# Mutating an antibody Fv against a Streptomyces helix-turn-helix regulator

The antibody covered a patch of helices and adjoining loops on a Streptomyces helix-turn-helix transcriptional regulator. This surface mixed lysines and arginines with small polar residues, a phenylalanine and a proline.

Target sequence: MEPRRNHDPASVRRKRIEAGLKQKELAFRVGISTPHMSSIEHGRVSPSPPVLLRLAAALGCEVPDLMPPHEAVSA

Starting Fv: VH: QVELVQSGAEVKKPGESLKISCKGSGYGFIFNQAGWVRQAPGKGLEWMGEIYTDDDDTEYSPSFQGQVTISADKSISTAYLQWSSLKASDTAMYYCARESDGIPGFAYWGQGTLVTVSS VL: DIALTQPASVSGSPGQSITISCTGTSSDVGWLKYLSWYQQHPGKAPKLMIYEATKRPSGVSNRFSGSKSGNTASLTISGLQAEDEADYYCSSYGSSPYETVFGGGTKLTVL

This is the structural model for those sequences.
């Protein structure tokens, strides 16, 4: 059973690639380490709510776009 | 705890090739980043570049672009720094370094590899 | 490139507090968000002492503190001890291209 996460790792990676950003570039804009960004994209850790918000801003999308489908209804 | 272990000291002549290594290990360690930092004798620290293994992506300092090759082998958690033709000015201590997962900044450092190039 | 300027040396006596400065070439202080301080004893690898200008990693003595004002970051070492004698480097992420830069280093002598 997978640990519960506040994000969808595949969506985060997809949005980063679509935005043309390297992991280092996204990590820099968000204010986290590059290993932390890698762990988020692989589902090893959950981003904190503030980090999730900064991810959405840096990726040019909304927080629900980065969340698991069933938890994105009203974010 | 994360540990970075570098290959041993090297004594070389100008024009020779060299590849030095940095192997990462430790509980929970994921090999996804390695940086290289140069320190000439009696001088300060200089960032040379980094590799990010998720995307096989390498960044170089403008000062070192084209002067060295940074590469990695994820299967053995090892990063490499390589010269095709050493110069006397390459004499320096070379450190590998890595950020921790939660902290921007190099929290983990190898012990250093001393490279001496003398003609 | 952002250049980081440090004094070449500072000194102090045991028990005193000393401060090492790190000044960026830009009046835009965004680089301070990613500023780190490293301690390096002779023959040893650097050790991360401060990250994000003011935060201490686990295991670093609270005698070491970071601060920022204007375009300058500062490392303060209180209760100076002989083992604090070392070289100290500030570092930040560069802007474009996304490179890392180090200051020139400061030699701390404990008298």
């Amino acid at each position: 059973m997978e640990p519960r996460r506040n994000h969808d790792p595949a969506s985060v990676r997809r949005k980063r690639i679509e935005a043309g950003l390297k992991q280092k570039e996204l990590a820099f804009r968000v204010g986290i380490s590059t290993p932390h960004m890698s762990s988020i994209e692989h589902g090893r850790v959950s981003p904190s709510p503030p980090v999730l918000l900064r991810l959405a801003a840096a990726l040019g999308c909304e927080v629900p776009d980065l969340m698991p489908p069933h938890e994105a209804v009203s974010a | 705890q994360v540990e970075l272990v570098q290959s041993g000291a090297e004594v070389k002549k100008p024009g020779e090739s060299l590849k030095i290594s940095c192997k990462g290990s430790g509980y929970g360690f994921i090999f996804n980043q390695a940086g290289w930092v140069r320190q000439a004798p009696g001088k300060g620290l200089e960032w040379m570049g980094e590799i990010y293994t998720d995307d096989d992506d390498t960044e170089y300092s403008p000062s070192f672009q084209g002067q060295v090759t940074i590469s990695a082998d994820k299967s053995i958690s090892t990063a490499y720094l390589q010269w095709s033709s050493l110069k006397a000015s390459d004499t320096a201590m070379y450190y590998c370094a890595r950020e921790s997962d939660g902290i921007p900044g190099f929290a983990y450092w190898g012990q250093g590899t001393l490279v001496t190039v003398s003609s | 490139d952002i250049a980081l300027t440090q004094p070449a040396s500072v000194s102090g006596s045991p028990g005193q507090s000393i401060t090492i400065s790190c000044t960026g070439t830009s009046s835009d202080v965004g680089w301070l968000k990613y500023l780190s301080w490293y301690q390096q004893h002779p023959g040893k690898a650097p050790k991360l002492m401060i990250y994000e200008a003011t935060k201490r990693p686990s295991g670093v003595s609270n005698r070491f503190s970071g601060s920022k004002s204007g375009n300058t970051a500062s490392l303060t070492i209180s209760g100076l001890q002989a083992e604090d004698e070392a070289d100290y480097y500030c570092s930040s992420y560069g802007s474009s291209p996304y490179e890392t830069v180090f200051g020139g280093g400061t030699k701390l002598t404990v008298l």

All structures and binding effects here were computed, so they are plausible estimates rather than measurements. Numbering runs sequentially along each chain. Antibody residues are marked heavy or light, and all others belong to the target. Each mutant was made from, and compared with, the baseline, meaning the best design up to that point.

## Heavy N32T/D54Y/G102M and light Y34F

Heavy Asn32 hydrogen-bonded to target Ser38, heavy Asp54 to Gln23 and Ser38, and light Tyr34 to the Phe28 backbone, while heavy Gly102 grazed Ser33. Our calculations indicated that mutating all four disfavored complex formation. No reliable binding geometry emerged, possibly because several hydrogen-bonding groups changed at once.

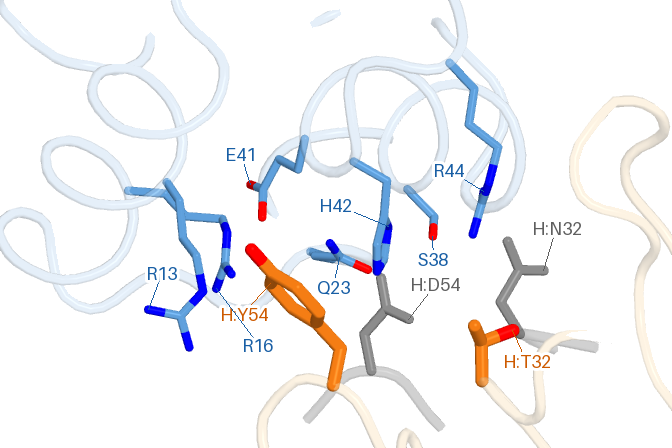
Heavy D54Y/N32T (old side chains gray, new orange) with target residues in blue, including Gln23 and Ser38. These views use one predicted model apiece and draw its polar contacts as dashes; the description keeps to bonds found in a majority of the models.

## Light G94R/E99S

In CDR-L3, light Gly94 had no consistent target contact and light Glu99 only brushed Lys24. With arginine and serine there, engagement was predicted to be preserved, and the baseline stayed. Neither new residue engaged the target, which probably explains the tolerance.

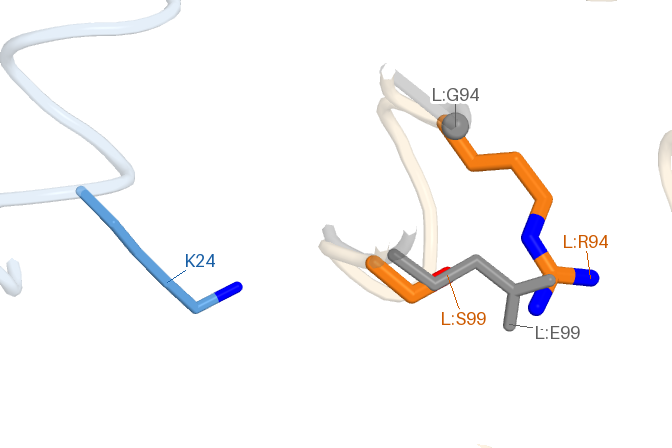
Light E99S/G94R with target Lys24.

## Heavy D54T/D57Y/S100N/D101N

Heavy Asp54 bonded to Gln23 and Ser38, heavy Asp57 formed a salt bridge with Lys22, and the backbones of heavy Ser100 and Asp101 bonded to target Ser33. Predicted binding strength for this mutant was far lower than for the baseline. Its placement became uncertain. Removing three carboxylates opposite a basic surface was a plausible cause.

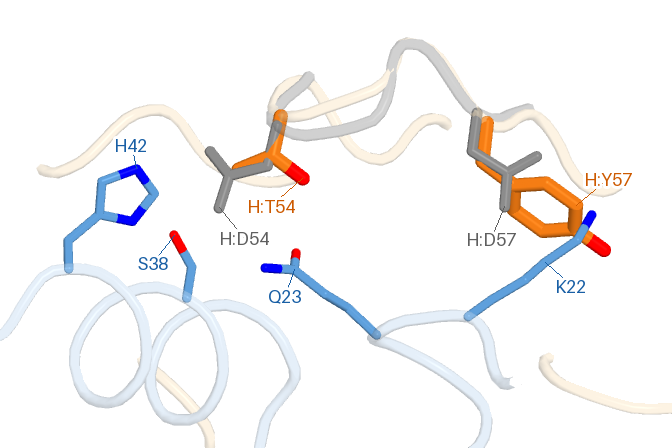
Heavy D54T/D57Y overlaid on the baseline pose, with target Lys22, Gln23, Ser38 and His42.

## Light Y93K

Light Tyr93 in CDR-L3 rested against target Phe28. With lysine in place, the binder was predicted to outperform the baseline, and the mutation was kept. Lysine still lay against Phe28, presumably through its hydrocarbon stem. Elsewhere, heavy Asp55 gained a hydrogen bond to the Gln23 backbone and heavy Asp57 met Lys24, while salt bridges to Arg13 and Lys22 were lost. The benefit may have come from this wider resettling.

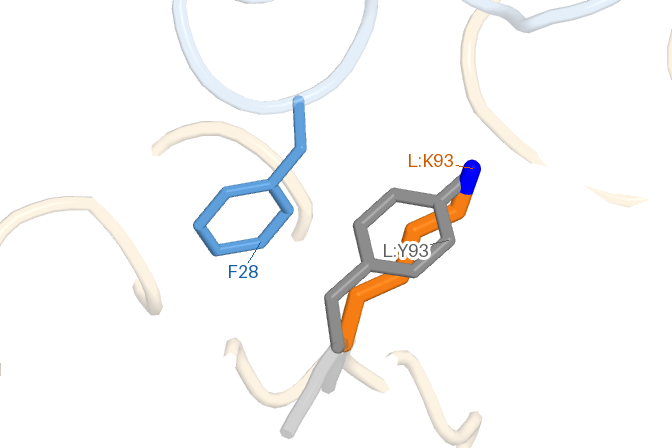
Light Y93K with target Phe28.

## Heavy S100Y

Heavy Ser100 in CDR-H3 hydrogen-bonded through its backbone to Ser33. The computed verdict on tyrosine was detrimental. It hardly reached Ser33, and heavy Asp101 rearranged its bonds to His36 and left Pro35. The bulky ring probably displaced the loop's backbone.

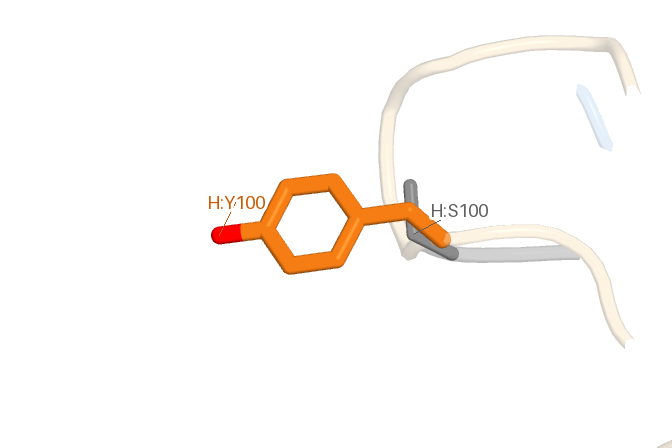
Heavy S100Y, with no target residue near enough to show.

## Heavy D55E and light G30R

Heavy Asp55 paired with Arg16 and bonded to the Gln23 backbone, whereas light Gly30 had no stable partner. Calculations indicated that the two mutations were neutral toward complex formation, and neither was kept. Glutamate reproduced the aspartate's contacts and light Arg30 stayed unengaged, suggesting room for a longer acid at heavy 55.

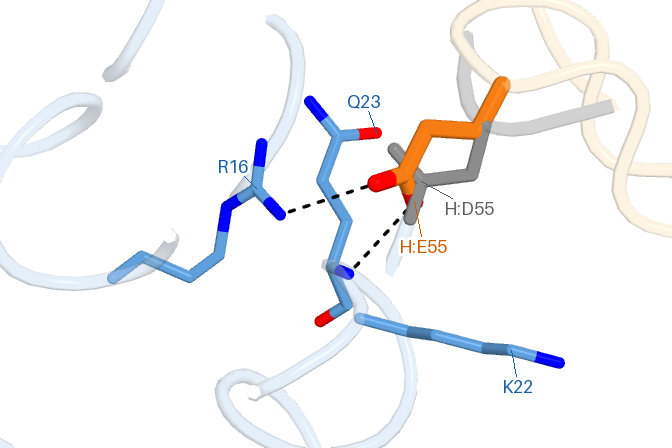
Heavy D55E with target Arg16, Lys22 and Gln23.

## Heavy D55E/D101E

Heavy Asp55 contacted Arg16 and Gln23. Heavy Asp101 touched Pro35 and hydrogen-bonded to Ser39 and, through its backbone, to Ser33 and His36. With both acids lengthened, engagement was expected to be preserved, so the baseline stood. Heavy Glu55 added contact with Lys22 and heavy Glu101 lost the Ser33 bond. Keeping the charges and most contacts probably made the exchange even.

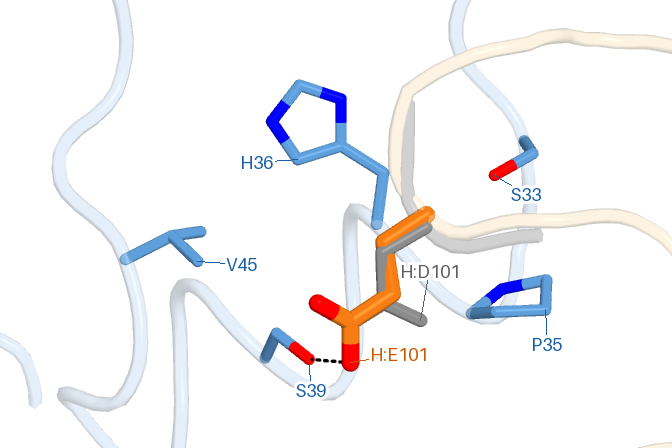
Heavy D101E with target Ser33, Pro35, His36 and Ser39.

## Heavy Y52R and light S95N

Heavy Tyr52 lay against Lys24 and Thr34, and light Ser95 against Phe28. Modelled binding strength for the double mutant was lower than for the baseline. Heavy Arg52 put a positive charge beside Lys24, which lost its salt bridge to heavy Asp57, and light Asn95 let go of Phe28. Charge repulsion likely contributed, although neither mutation was tested alone.

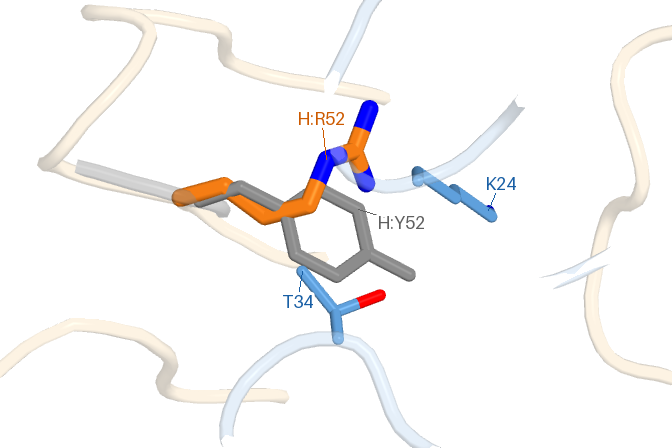
Heavy Y52R with target Lys24 and Thr34.

## Heavy I30V/T58I/D101E and light E99I

Heavy Ile30 touched Arg44, and heavy Asp101 contacted Ser33, Pro35, His36 and Ser39. Heavy Thr58 and light Glu99 made no lasting contact. With these four mutations, the binder outperformed the baseline in the predictions, and all were carried forward.

Heavy Val30 retained Arg44, heavy Glu101 retained all its partners except Ser33, and neither new isoleucine engaged the target. Heavy Pro104 reached Ser33, while heavy Asp55 lost its bridge to Arg16. These contacts did not clearly explain the gain.

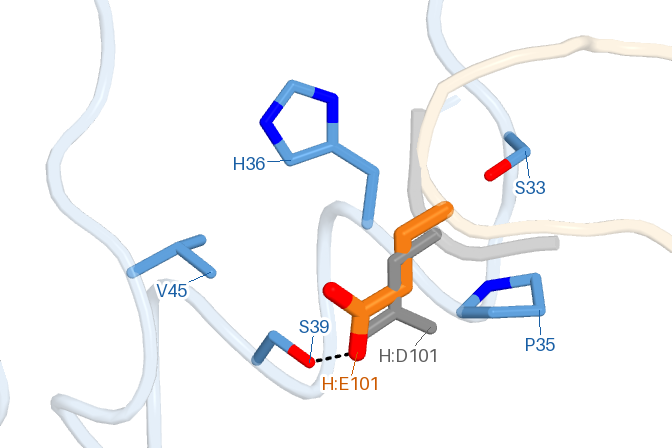
Heavy D101E with target Ser33, Pro35, His36, Ser39 and Val45.

## Heavy D54N and light Y34V

Heavy Asp54 hydrogen-bonded to Gln23, Ser38 and His42. Light Tyr34 covered Phe28 and Gly31 and bonded to the Ala27 and Ile32 backbones. The predicted verdict on the pair was strongly detrimental, and no dependable complex was found. Valine lacks tyrosine's reach and hydroxyl, and asparagine lacks aspartate's charge, so either could have been responsible.

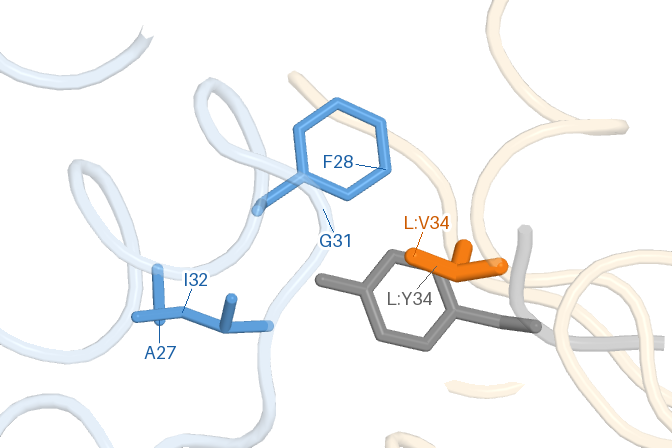
Light Y34V with target Ala27, Phe28, Gly31 and Ile32.

## Heavy E99S

Heavy Glu99 in CDR-H3 sat against Ser33 and Pro35, at the start of a target helix. Our calculations indicated that serine strongly disfavored complex formation. It touched only Pro35. Glutamate's length may have mattered, as may its charge, since a helix's amino end carries a partial positive charge.

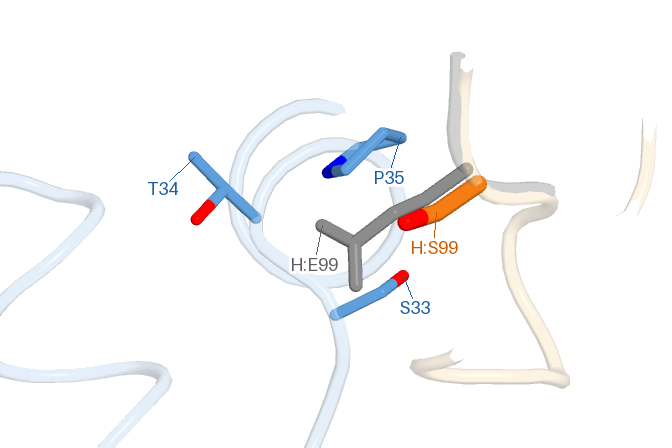
Heavy E99S with target Ser33, Thr34 and Pro35.

## Heavy E99T

Threonine replaced the same glutamate beside Ser33 and Pro35. Engagement was predicted to be severely impaired. Threonine kept only Pro35 and the binder shifted, separating heavy Arg98 from Pro35, heavy Pro104 from Ser33 and light Lys93 from Phe28. Again, a short, neutral side chain seemed unable to stand in for the acid.

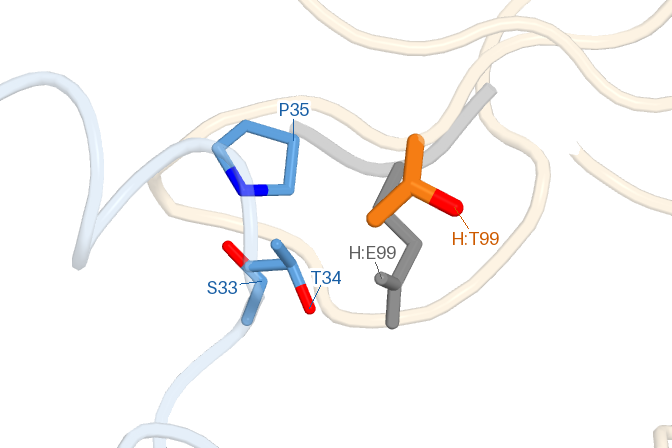
Heavy E99T with target Ser33, Thr34 and Pro35.

## Heavy N32W and light Y98N

Heavy Asn32 touched Pro35 and bonded to Ser38, while light Tyr98 spanned Lys24, Glu25 and Phe28. Computed binding strength for this mutant fell far below the baseline's. It could not be placed reliably. Tryptophan may have crowded a small polar site, and asparagine may have offered too little surface to replace a ring.

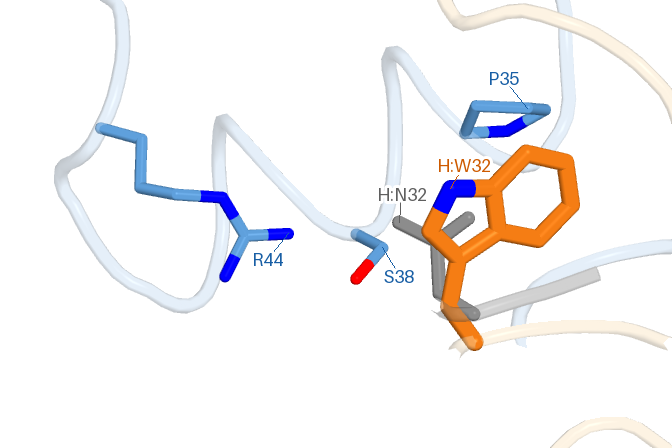
Heavy N32W with target Pro35, Ser38 and Arg44.

## Heavy D57I

Heavy Asp57 in CDR-H2 formed salt bridges with both Lys22 and Lys24. With isoleucine in place, the binder was predicted to underperform the baseline by a wide margin. No trustworthy pose remained. Isoleucine cannot pair with lysines, so this single mutation pointed to a need for the acid.

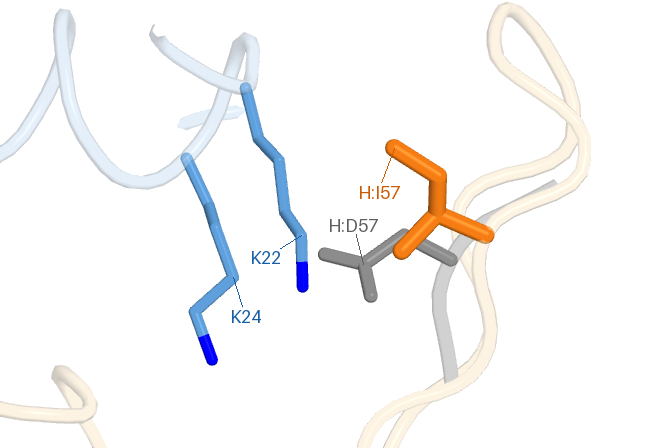
Heavy D57I with target Lys22 and Lys24.

## Heavy Y52G/P104T

Heavy Tyr52 contacted Lys24 and Thr34, and heavy Pro104 contacted Ser33. The computed verdict was beneficial, and this mutant became the baseline. Heavy Gly52 made no consistent contact, but heavy Thr104 reached Ile32 as well as Ser33. Target Lys24 traded its salt bridges with heavy Asp57 and Glu59 for one with heavy Glu50. Heavy Glu99 gained a bond to the Thr34 backbone, and light Tyr34 to that of Gly31.

Removing the ring may have opened room for Lys24, and replacing proline may have relaxed CDR-H3. Their contributions could not be separated.

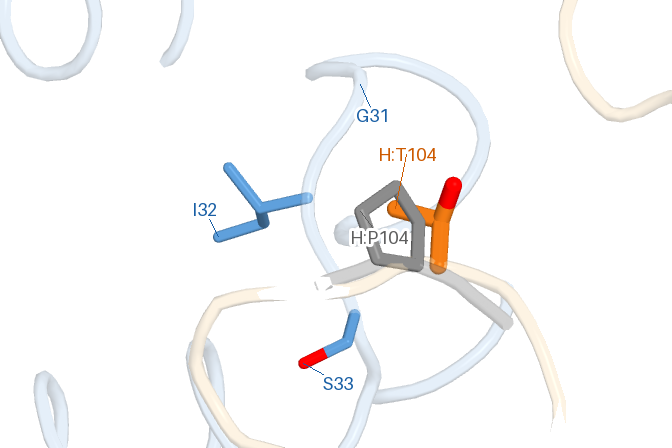
Heavy P104T with target Gly31, Ile32 and Ser33.

## Heavy V30I/T104P and light K33N/S95I

Heavy Val30 touched Arg44, heavy Thr104 touched Ile32 and Ser33, light Lys33 skimmed target Val30 and Gly31, and light Ser95 met Phe28. Calculations indicated that these mutations strongly disfavored complex formation. Both isoleucines kept the existing contacts, but heavy Pro104 lost Ile32, light Asn33 was unengaged, and light Tyr98 no longer rested on Lys24. Thinner packing may have contributed, though it hardly explained so large a drop.

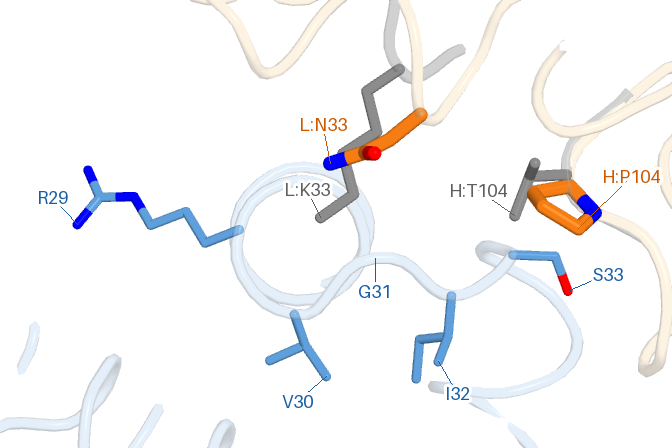
Heavy T104P and light K33N with target Arg29 through Ser33.

## Heavy E50A/D54Y/R98W/E99Y

Heavy Glu50 paired with Lys24, and heavy Asp54 bonded to Gln23, Ser38 and His42. Heavy Arg98 touched Pro35, and heavy Glu99 contacted Ser33, Thr34 and Pro35. With all four replaced, engagement was expected to be greatly impaired. No convincing arrangement was found, plausibly because three acids were lost and bulky rings were added.

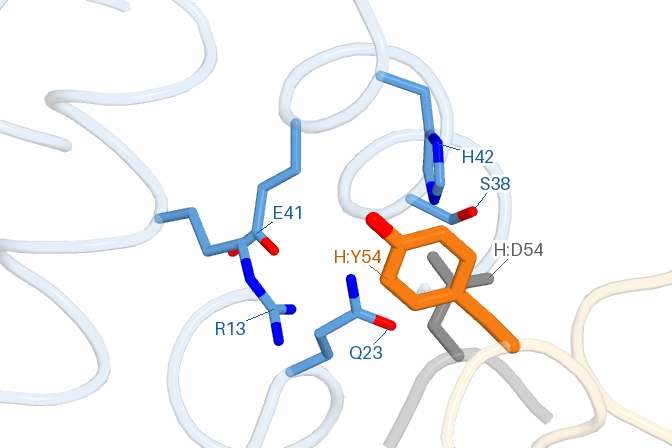
Heavy D54Y overlaid on the baseline pose, with target residues including Gln23, Ser38 and His42.

## The resulting design

The best design carried heavy I30V/Y52G/T58I/D101E/P104T and light Y93K/E99I. It was predicted to bind far better than the starting Fv, with a confidently modelled interface.

Final Fv: VH: QVELVQSGAEVKKPGESLKISCKGSGYGFVFNQAGWVRQAPGKGLEWMGEIGTDDDDIEYSPSFQGQVTISADKSISTAYLQWSSLKASDTAMYYCARESEGITGFAYWGQGTLVTVSS VL: DIALTQPASVSGSPGQSITISCTGTSSDVGWLKYLSWYQQHPGKAPKLMIYEATKRPSGVSNRFSGSKSGNTASLTISGLQAEDEADYYCSSKGSSPYITVFGGGTKLTVL

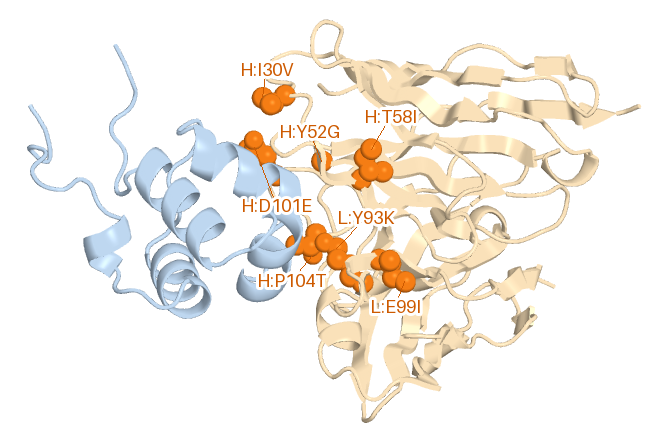
The final complex, with the target pale blue, the binder pale orange and mutated side chains as orange spheres.

## What the target wanted from a binder

The predictions favored an acidic CDR-H2, with heavy Asp57 and Glu59 facing target Lys22 and heavy Glu50 facing Lys24, plus a long acid, heavy Glu99, beside Ser33 to Pro35. Single mutations supported heavy Asp57 and heavy Glu99 most directly. Evidence for the hydrogen-bonding heavy Asn32 and Asp54, and for the light Tyr34 and Tyr98 rings around target Phe28, came only from combined mutations.

Lysine was favored over tyrosine at light 93, as was the combination of glycine at heavy 52 and threonine at heavy 104. Either acid was tolerated at heavy 55 and 101. The predictions argued against neutralizing the key acids, putting a bulky ring at heavy 100 and, less certainly, placing a positive charge beside target Lys24.